Substitutions in a minibinder for an Activator of Hsp90 ATPase 1 family protein

The starting design is an 88-residue helical minibinder set against an Activator of Hsp90 ATPase 1 family protein from Bacteroidota. All structures and binding effects here come from calculation rather than experiment.

Target: MEKRKSNTSDRELLITRTLDAPVELVWEVWTHPEHIALWWGPNGFTNTIQVMDLQPGGEFNLIMHGPDGTDYKNKSIFKEIIPFKKIVYEHITGPKFVATITFESQGEQTHLSWHMLFDTAEEFIQTVKTFKADEGLKQNIEKLQVYLSKQLHQ

Starting design: DEESEAEKEMKQFVKNLIEAIEFQLKNNPEARKKLDKALEKVKKEPNPEKQAKMLFKFMGQSGSEEFGFHIFFIYALFNSIVEKLKKQ

In silico complex, binder last:
Amino acid sequence: MEKRKSNTSDRELLITRTLDAPVELVWEVWTHPEHIALWWGPNGFTNTIQVMDLQPGGEFNLIMHGPDGTDYKNKSIFKEIIPFKKIVYEHITGPKFVATITFESQGEQTHLSWHMLFDTAEEFIQTVKTFKADEGLKQNIEKLQVYLSKQLHQ
Amino acid sequence: DEESEAEKEMKQFVKNLIEAIEFQLKNNPEARKKLDKALEKVKKEPNPEKQAKMLFKFMGQSGSEEFGFHIFFIYALFNSIVEKLKKQ
């Protein structure tokens, strides 16, 4: 495994997983609002995708609906899109980060890489150390694996 | 009576959550005033799980964009602590 050298190592989070689905399906569920709405977020949340303009400079805005009926607005800008390979977006509401998601085909499986670069070290410490964002991302990837399994067995 | 590790973890989670909210609202004086008022009520609640839920409600009502994606990770951790409490 090749580790990327960066002067930002104190504010980065990287999670990788091999998903039991081919890259075409993984890409579909990551790029279609109707799919994202069903697997995204912690247990008890639902989502409304307000806009997903999948191109560099395009808006990516969603509302996360909490179990108590409260809404949490998220606004992002896509930076780079390489079909079936890569999505980069900048989250511009709190917390501020750049997310890079890569997809590597391994036949009937896909190697997913989910990288987050936080705007500041303090934001990273709160998100990753205090609130265990690595555990939260792993939990959400498990929801994604379950969702992919249902899609394959339709 | 004797406090479990999960109960201690929930108390620490509430402390961390208050600090995170204060940090995120440091440049929003209107929301800071509302936070102070909400904290008066939170401090009167003896159950830390209920304290957390009161803070989640405040976050959604007073700073939806400021806490947008934070809630993703914060609530995921909250859920994991609640699951530990259920196993006791």
């Amino acid at each position: 495994m090749e580790k990327r050298k960066s002067n930002t190592s104190d504010r980065e989070l990287l999670i990788t997983r091999t998903l039991d689905a081919p890259v075409e399906l993984v890409w579909e569920v990551w790029t279609h609002p109707e799919h994202i709405a069903l697997w995204w977020g912690p247990n008890g949340f639902t989502n409304t995708i307000q806009v997903m303009d999948l191109q560099p400079g395009g808006e990516f805005n969603l509302i996360m609906h909490g179990p108590d009926g409260t809404d949490y607005k998220n606004k992002s800008i896509f930076k780079e899109i390489i079909p079936f390979k890569k999505i980069v977006y900048e989250h511009i509401t709190g917390p501020k980060f750049v997310a890079t998601i890569t997809f590597e085909s391994q036949g009937e499986q896909t190697h997913l890489s989910w990288h987050m670069l936080f705007d500041t070290a303090e934001e990273f410490i709160q998100t990753v150390k205090t609130f265990k964002a690595d555990e939260g991302l792993k939990q959400n990837i498990e929801k994604l694996q379950v969702y992919l399994s249902k899609q394959l067995h339709q | 009576d004797e406090e479990s590790e999960a109960e201690k973890e929930m108390k620490q989670f509430v402390k961390n959550l208050i600090e995170a909210i204060e940090f995120q609202l440091k440049n929003n004086p209107e929301a800071r005033k509302k936070l102070d008022k909400a904290l008066e009520k939170v401090k009167k609640e003896p159950n830390p799980e209920k304290q957390a839920k009161m803070l989640f409600k405040f976050m959604g009502q007073s700073g939806s964009e400021e806490f947008g994606f934070h809630i993703f990770f914060i609530y995921a951790l909250f859920n994991s602590i609640v699951e530990k409490l259920k196993k006791q």

The binder's fourth helix lays F69, I71, F72 and F73 against a largely nonpolar target surface that includes W40, F45, M64 and M116. Its first helix covers target F131 and reaches toward E122 and E123. Each new design is compared with the working design, the best so far, which is initially this starting sequence. Target residues are labelled as such; the rest are the binder's.

1. Q: What follows from A20E/Y75F/A76V? A: Predicted binding is about the same, so the starting design stays. F75 meets target F45 and P67 as tyrosine does, and V76 rests more fully against target P42 and G136. E20 puts negative charge near target E123, possibly offsetting that gain.

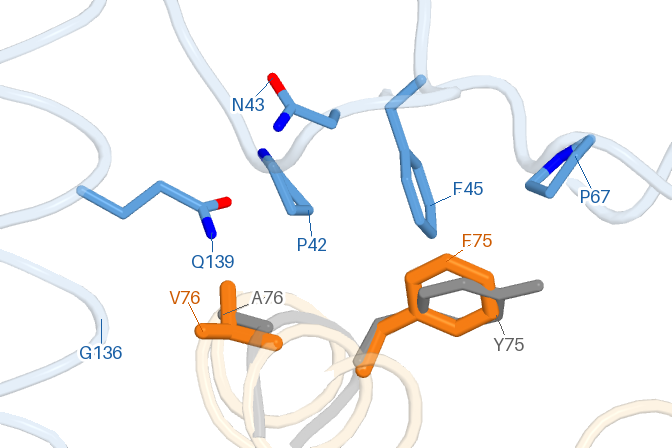
Y75F and A76V near target P42, F45, P67 and G136, with old side chains gray, new ones orange and target residues blue. Each close-up shows one of several predicted models, with close polar atoms joined by dashes; the description keeps to bonds found in a majority of the models.

2. Q: How does G68M/I71V fare? A: Predicted affinity holds level, and neither substitution is kept. M68 reaches target E123, which glycine does not, while the shorter V71 retains target Y72 but gives up target F45 and M64.

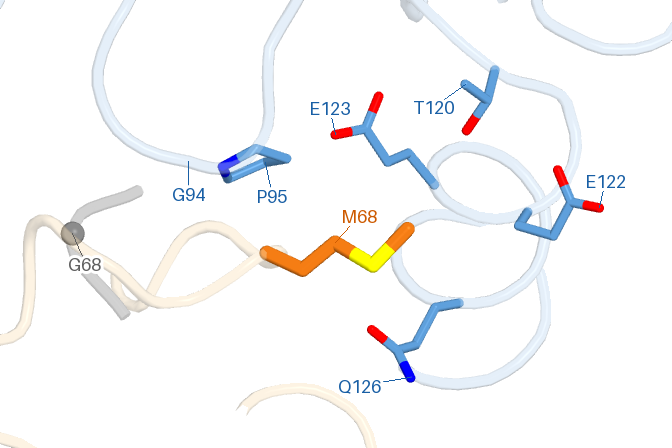
G68M near target G94, P95 and E123, with the old binder overlaid on the new pose.

3. Q: What does A76P do alone? A: Predicted affinity increases, making this the working design. Alanine only grazes target P42 and G136, whereas proline sits against both, although hydrogen bonds from Q24 and H70 to target E123 disappear. Valine makes the same contacts in design 1, so proline's ring shape or backbone restraint may also matter.

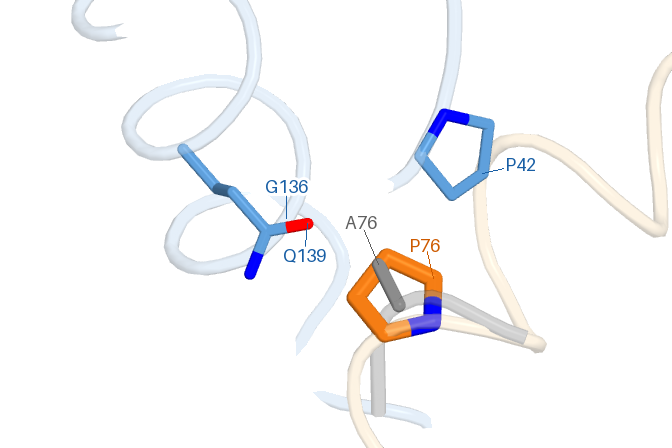
A76P beside target P42, G136 and Q139.

4. Q: What about H70I/P76G/N79Q? A: Predicted binding is weaker, and the substitutions are dropped. I70 keeps target T127 but leaves target G94 and P95, and G76 loses proline's contacts. Q79 preserves the hydrogen bond to the target N43 backbone, so the other two substitutions seem likelier causes.

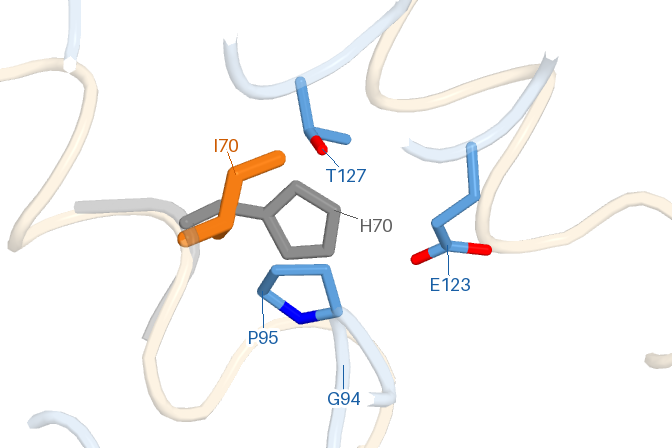
H70I among target G94, P95, E123 and T127.

5. Q: Where does E65A/E66T/G68W lead? A: Predicted affinity decreases sharply, and the working design stands. A65 cannot form glutamate's salt bridge to target K75, while position 66 remains peripheral. W68 contacts target H91, but glycine's backbone hydrogen bond to target G94 goes, as does F69's to target N74. The bulky ring may displace this stretch of backbone.

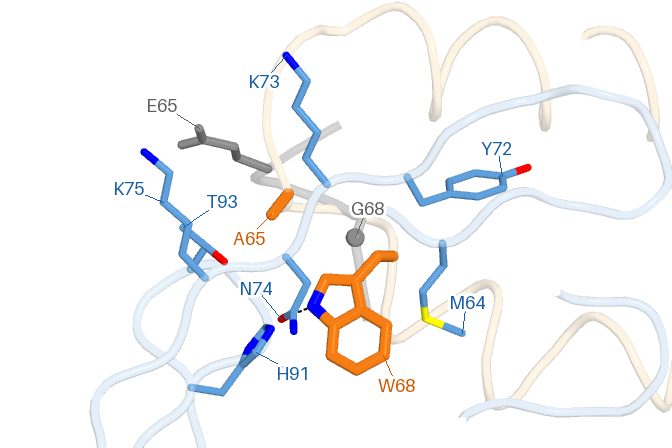
G68W and E65A near target K73, N74, K75 and H91.

6. Q: What happens with E19H/E65S/E66Q? A: Predicted binding is essentially unchanged, and nothing carries forward. Positions 19 and 66 stay at the fringe. S65 loses all of glutamate's contacts, suggesting that the salt bridge is dispensable and does not by itself explain design 5.

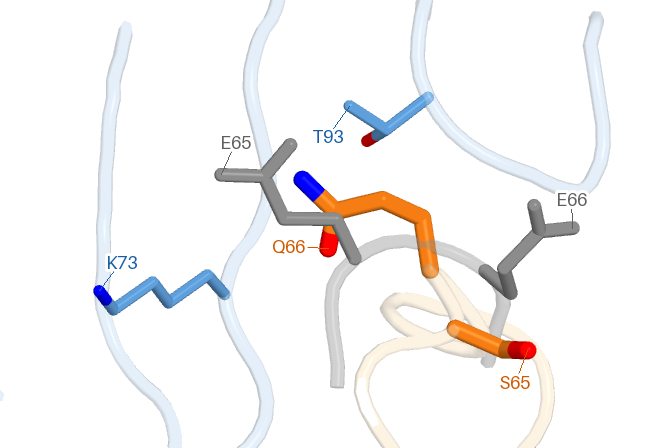
E65S and E66Q near target K73 and T93, with the old binder overlaid on the new pose.

7. Q: What is the effect of Q24L/F72M? A: Predicted binding is stronger, and both substitutions join the working design. Leucine lies against target E123 and T127, where glutamine makes little contact. M72 keeps target W40, G41 and M64, exchanging target L137 and N140 for P42, and H70 gains a hydrogen bond to target T127. Added nonpolar contact at 24 or a more flexible fit at 72 could be responsible.

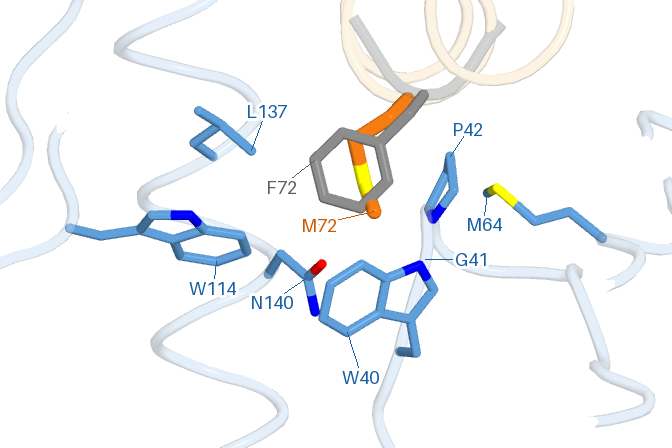
F72M among target W40, G41, P42, M64 and L137.

8. Q: How does A20N/F23K compare? A: Predicted affinity decreases, so neither is retained. K23 only skims target E122 and Q126, which phenylalanine covers along with target E123. N20, L24 and H70 all lose target T127. Despite the nearby acids, lysine seems a poor substitute for a broad ring.

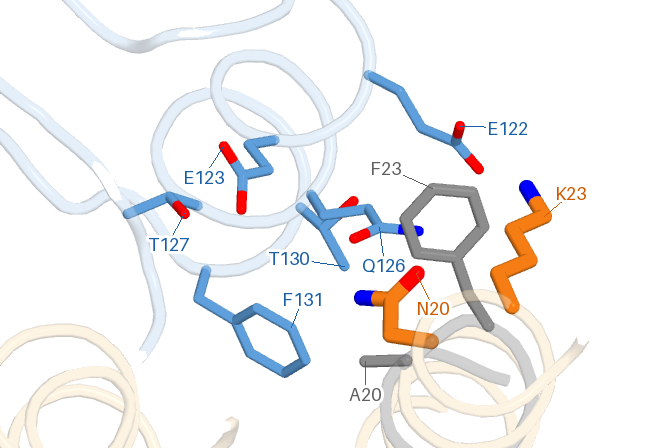
A20N and F23K facing target E122, E123, Q126, T127 and F131.

9. Q: What does F56Y/G60R/N79L bring? A: Predicted binding is much weaker, and the set is discarded. R60 adds a hydrogen bond to target T70, but Y56 loses the backbone hydrogen bond to target Y72, and L79 the bond to target N43. A large side chain replacing glycine might push the third helix away, though no substitution is isolated.

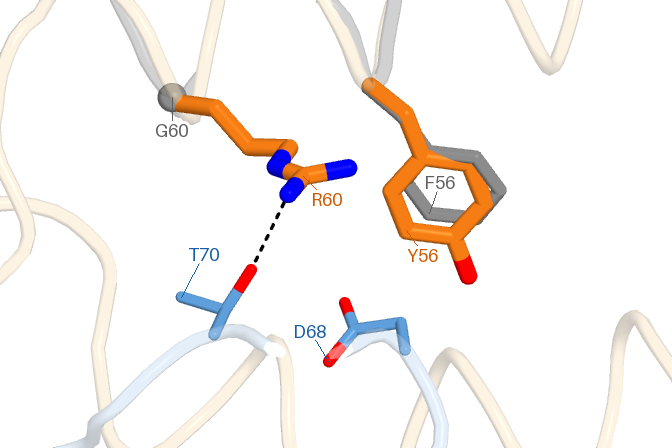
G60R and F56Y near target D68 and T70, with the old binder overlaid on the new pose.

10. Q: What results from A20E/E65R? A: Predicted affinity decreases, leaving the working design in place. E20 gains a hydrogen bond to target T127 while H70 loses its own. R65 forfeits the salt bridge and brings positive charge toward target K73 and K75. Since designs containing E20 or S65 hold level earlier, repulsion is a plausible cause.

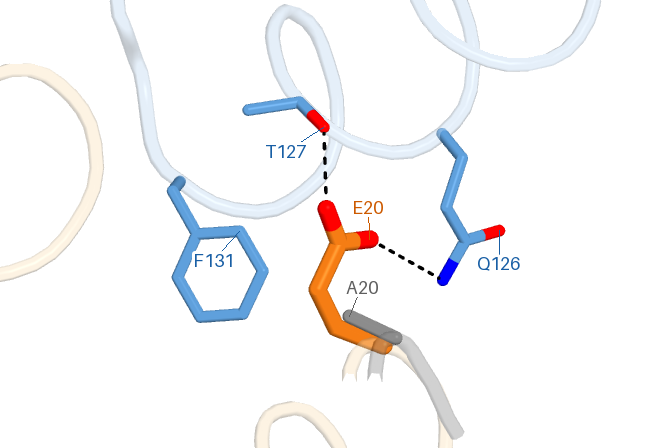
A20E beside target Q126, T127 and F131.

11. Q: How about K26T/N79Y? A: Predicted binding stays about level, and the pair is not adopted. T26 loses lysine's marginal contact with target E122, and Y79 loses the hydrogen bond to target N43. New backbone bonds to target K73 and N74 may compensate.

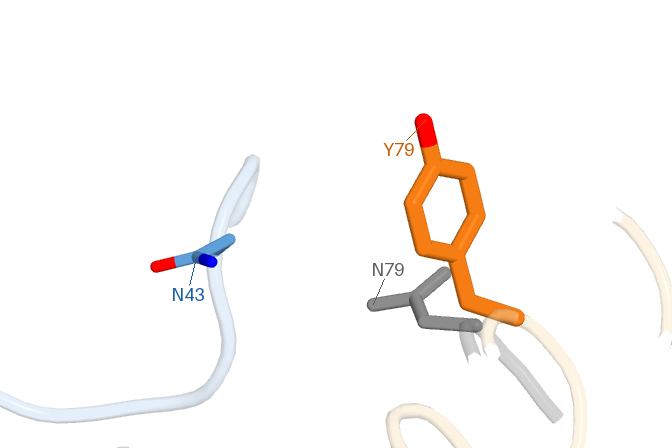
N79Y near target N43.

12. Q: What comes of G60A/E66R? A: Predicted affinity is about the same, so the working design remains. Alanine's methyl group meets target T70 and Y72, which glycine only brushes. Position 66 hardly reaches target G94 with either charge, which may explain its tolerance.

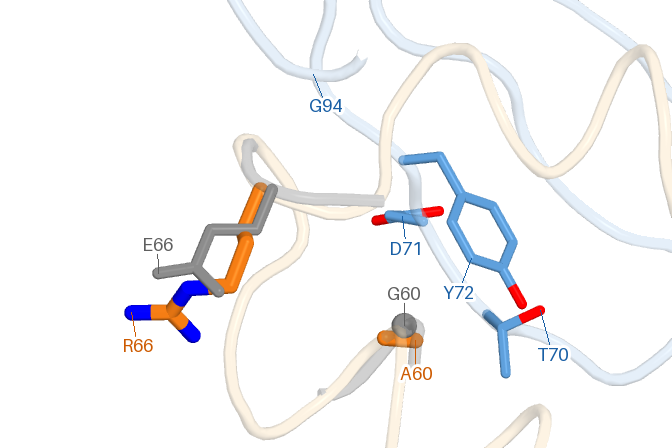
G60A and E66R with target T70, D71, Y72 and G94.

13. Q: What does F23M/I71V/N79D do? A: Predicted binding is weaker, and all three are set aside. V71 keeps isoleucine's partners, but M23 loses target E123 and D79 loses target N43. As in design 8, replacing F23 accompanies a retreat from target T127, hinting that the ring helps position the first helix.

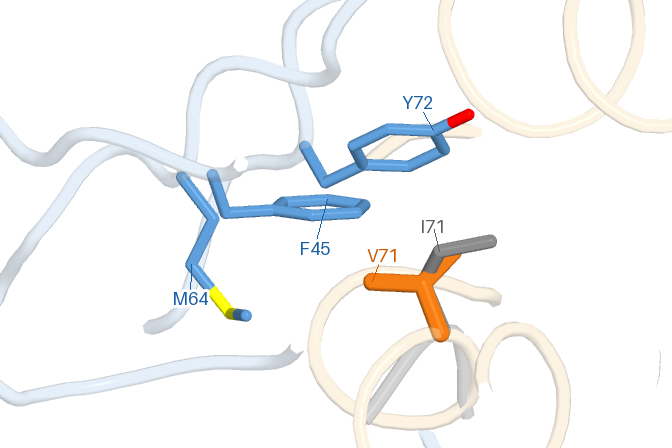
I71V against target F45, M64 and Y72.

14. Q: What does I74T do alone? A: Predicted affinity shows no clear change, and isoleucine stays. Threonine still contacts target F131, so a smaller, more polar branched side chain appears sufficient here.

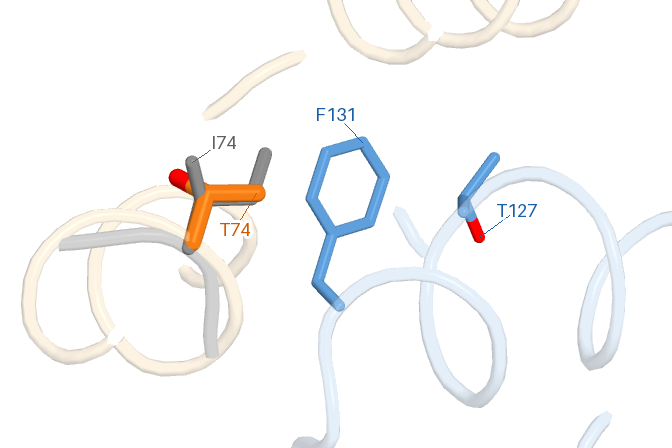
I74T beside target T127 and F131.

15. Q: What is the outcome of F69G/I71V/F73N? A: Predicted affinity increases, and this becomes the working design. G69 sheds the ring's contacts, including target W40, H91 and F97, but keeps backbone hydrogen bonds to target N74 and G94. N73 retains only target A133 from a broad nonpolar patch, and V71 keeps isoleucine's partners. The contacts do not explain the gain; removing two rings may relieve crowding.

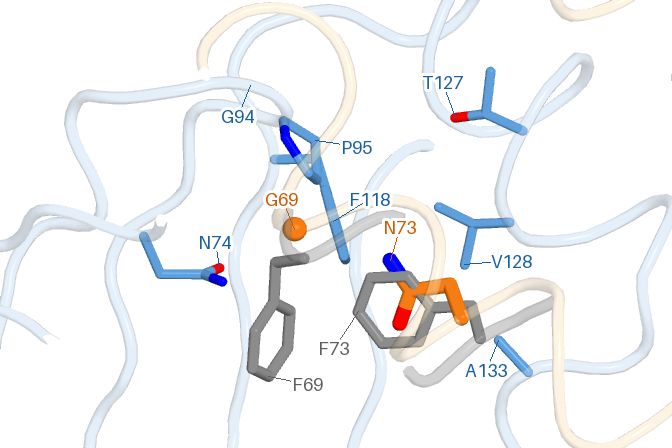
F73N and F69G near target N74, G94, F118 and A133.

16. Q: How does G69F/H70L/N73M turn out? A: Predicted binding is far weaker, so none is kept. F69 makes nonpolar contacts, including target F97 and M116, but both it and E65 lack their backbone hydrogen bonds to target G94. L70 holds only target T127, like isoleucine in design 4, and M73 gains no new partner. Renewed crowding or the loss of histidine could be the cause.

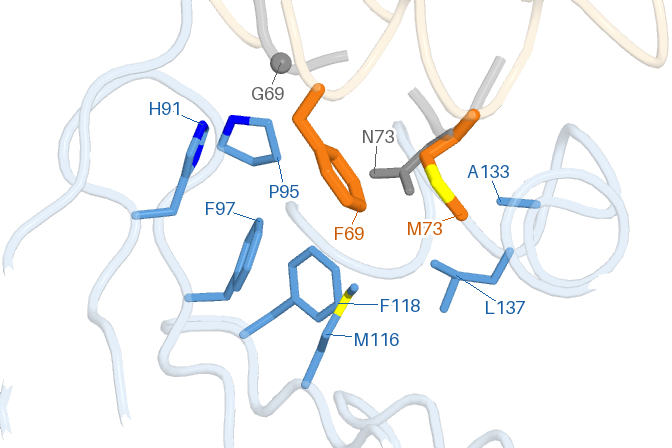
G69F and N73M near target P95, F97, M116 and A133.

17. Q: What follows from Y75M/S80A? A: Predicted affinity decreases, and the working design is unchanged. M75 keeps target F45 and P67 but loses tyrosine's contact with target P42. A80 lacks the hydroxyl that bonds to target Q139. Either loss could contribute.

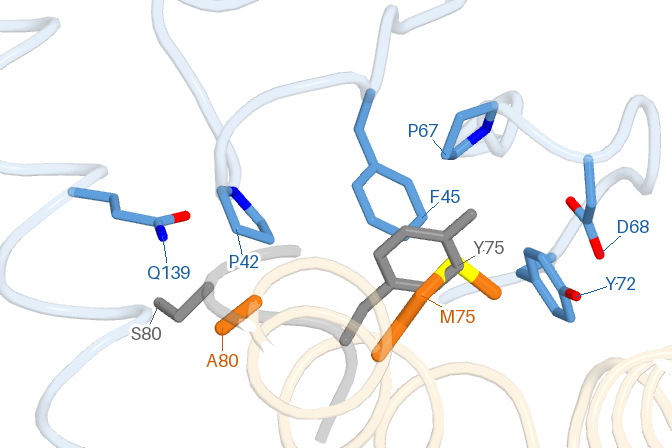
Y75M and S80A with target P42, F45, P67 and Q139.

Design 15 is the best overall. It carries Q24L/F69G/I71V/F72M/F73N/A76P, has a confidently modelled interface, and is predicted to bind much more strongly than the start.

Final design: DEESEAEKEMKQFVKNLIEAIEFLLKNNPEARKKLDKALEKVKKEPNPEKQAKMLFKFMGQSGSEEFGGHVMNIYPLFNSIVEKLKKQ

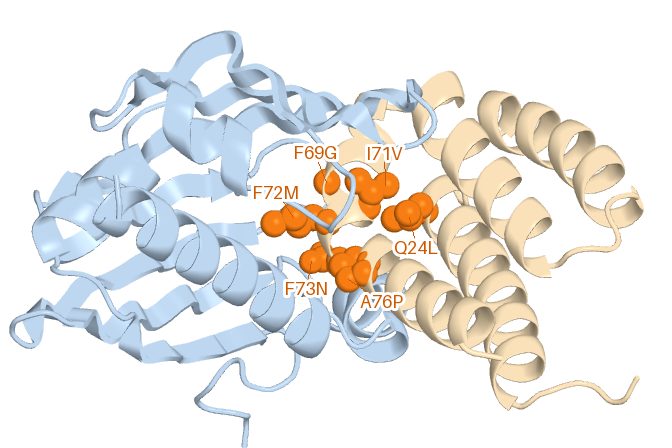
The final complex, with the target pale blue, the binder pale orange and side chains that differ from the start as orange spheres.

For this target, the predictions favor a fourth helix that makes backbone hydrogen bonds to target N74 and G94, with G69 and N73 in place of rings and H70 spanning target P95 and T127. They favor moderate nonpolar side chains at 71 and 72 against target M64, an aromatic at 75 over target F45 and P67, proline at 76 against target P42, and perhaps a hydroxyl at 80. On the first helix, they favor F23 and L24 along target E122 to T127, with A20 against target F131. Positions 66 and 74 appear tolerant.

The predictions argue against positive charge at 65, very bulky residues at 60 or 68, aliphatic replacements for H70, and giving up the ring at 23. Every design reported to lose the backbone bond from position 56 to target Y72 also has weaker predicted binding. Only A76P and I74T are tested alone, so the other preferences are inferences from combinations.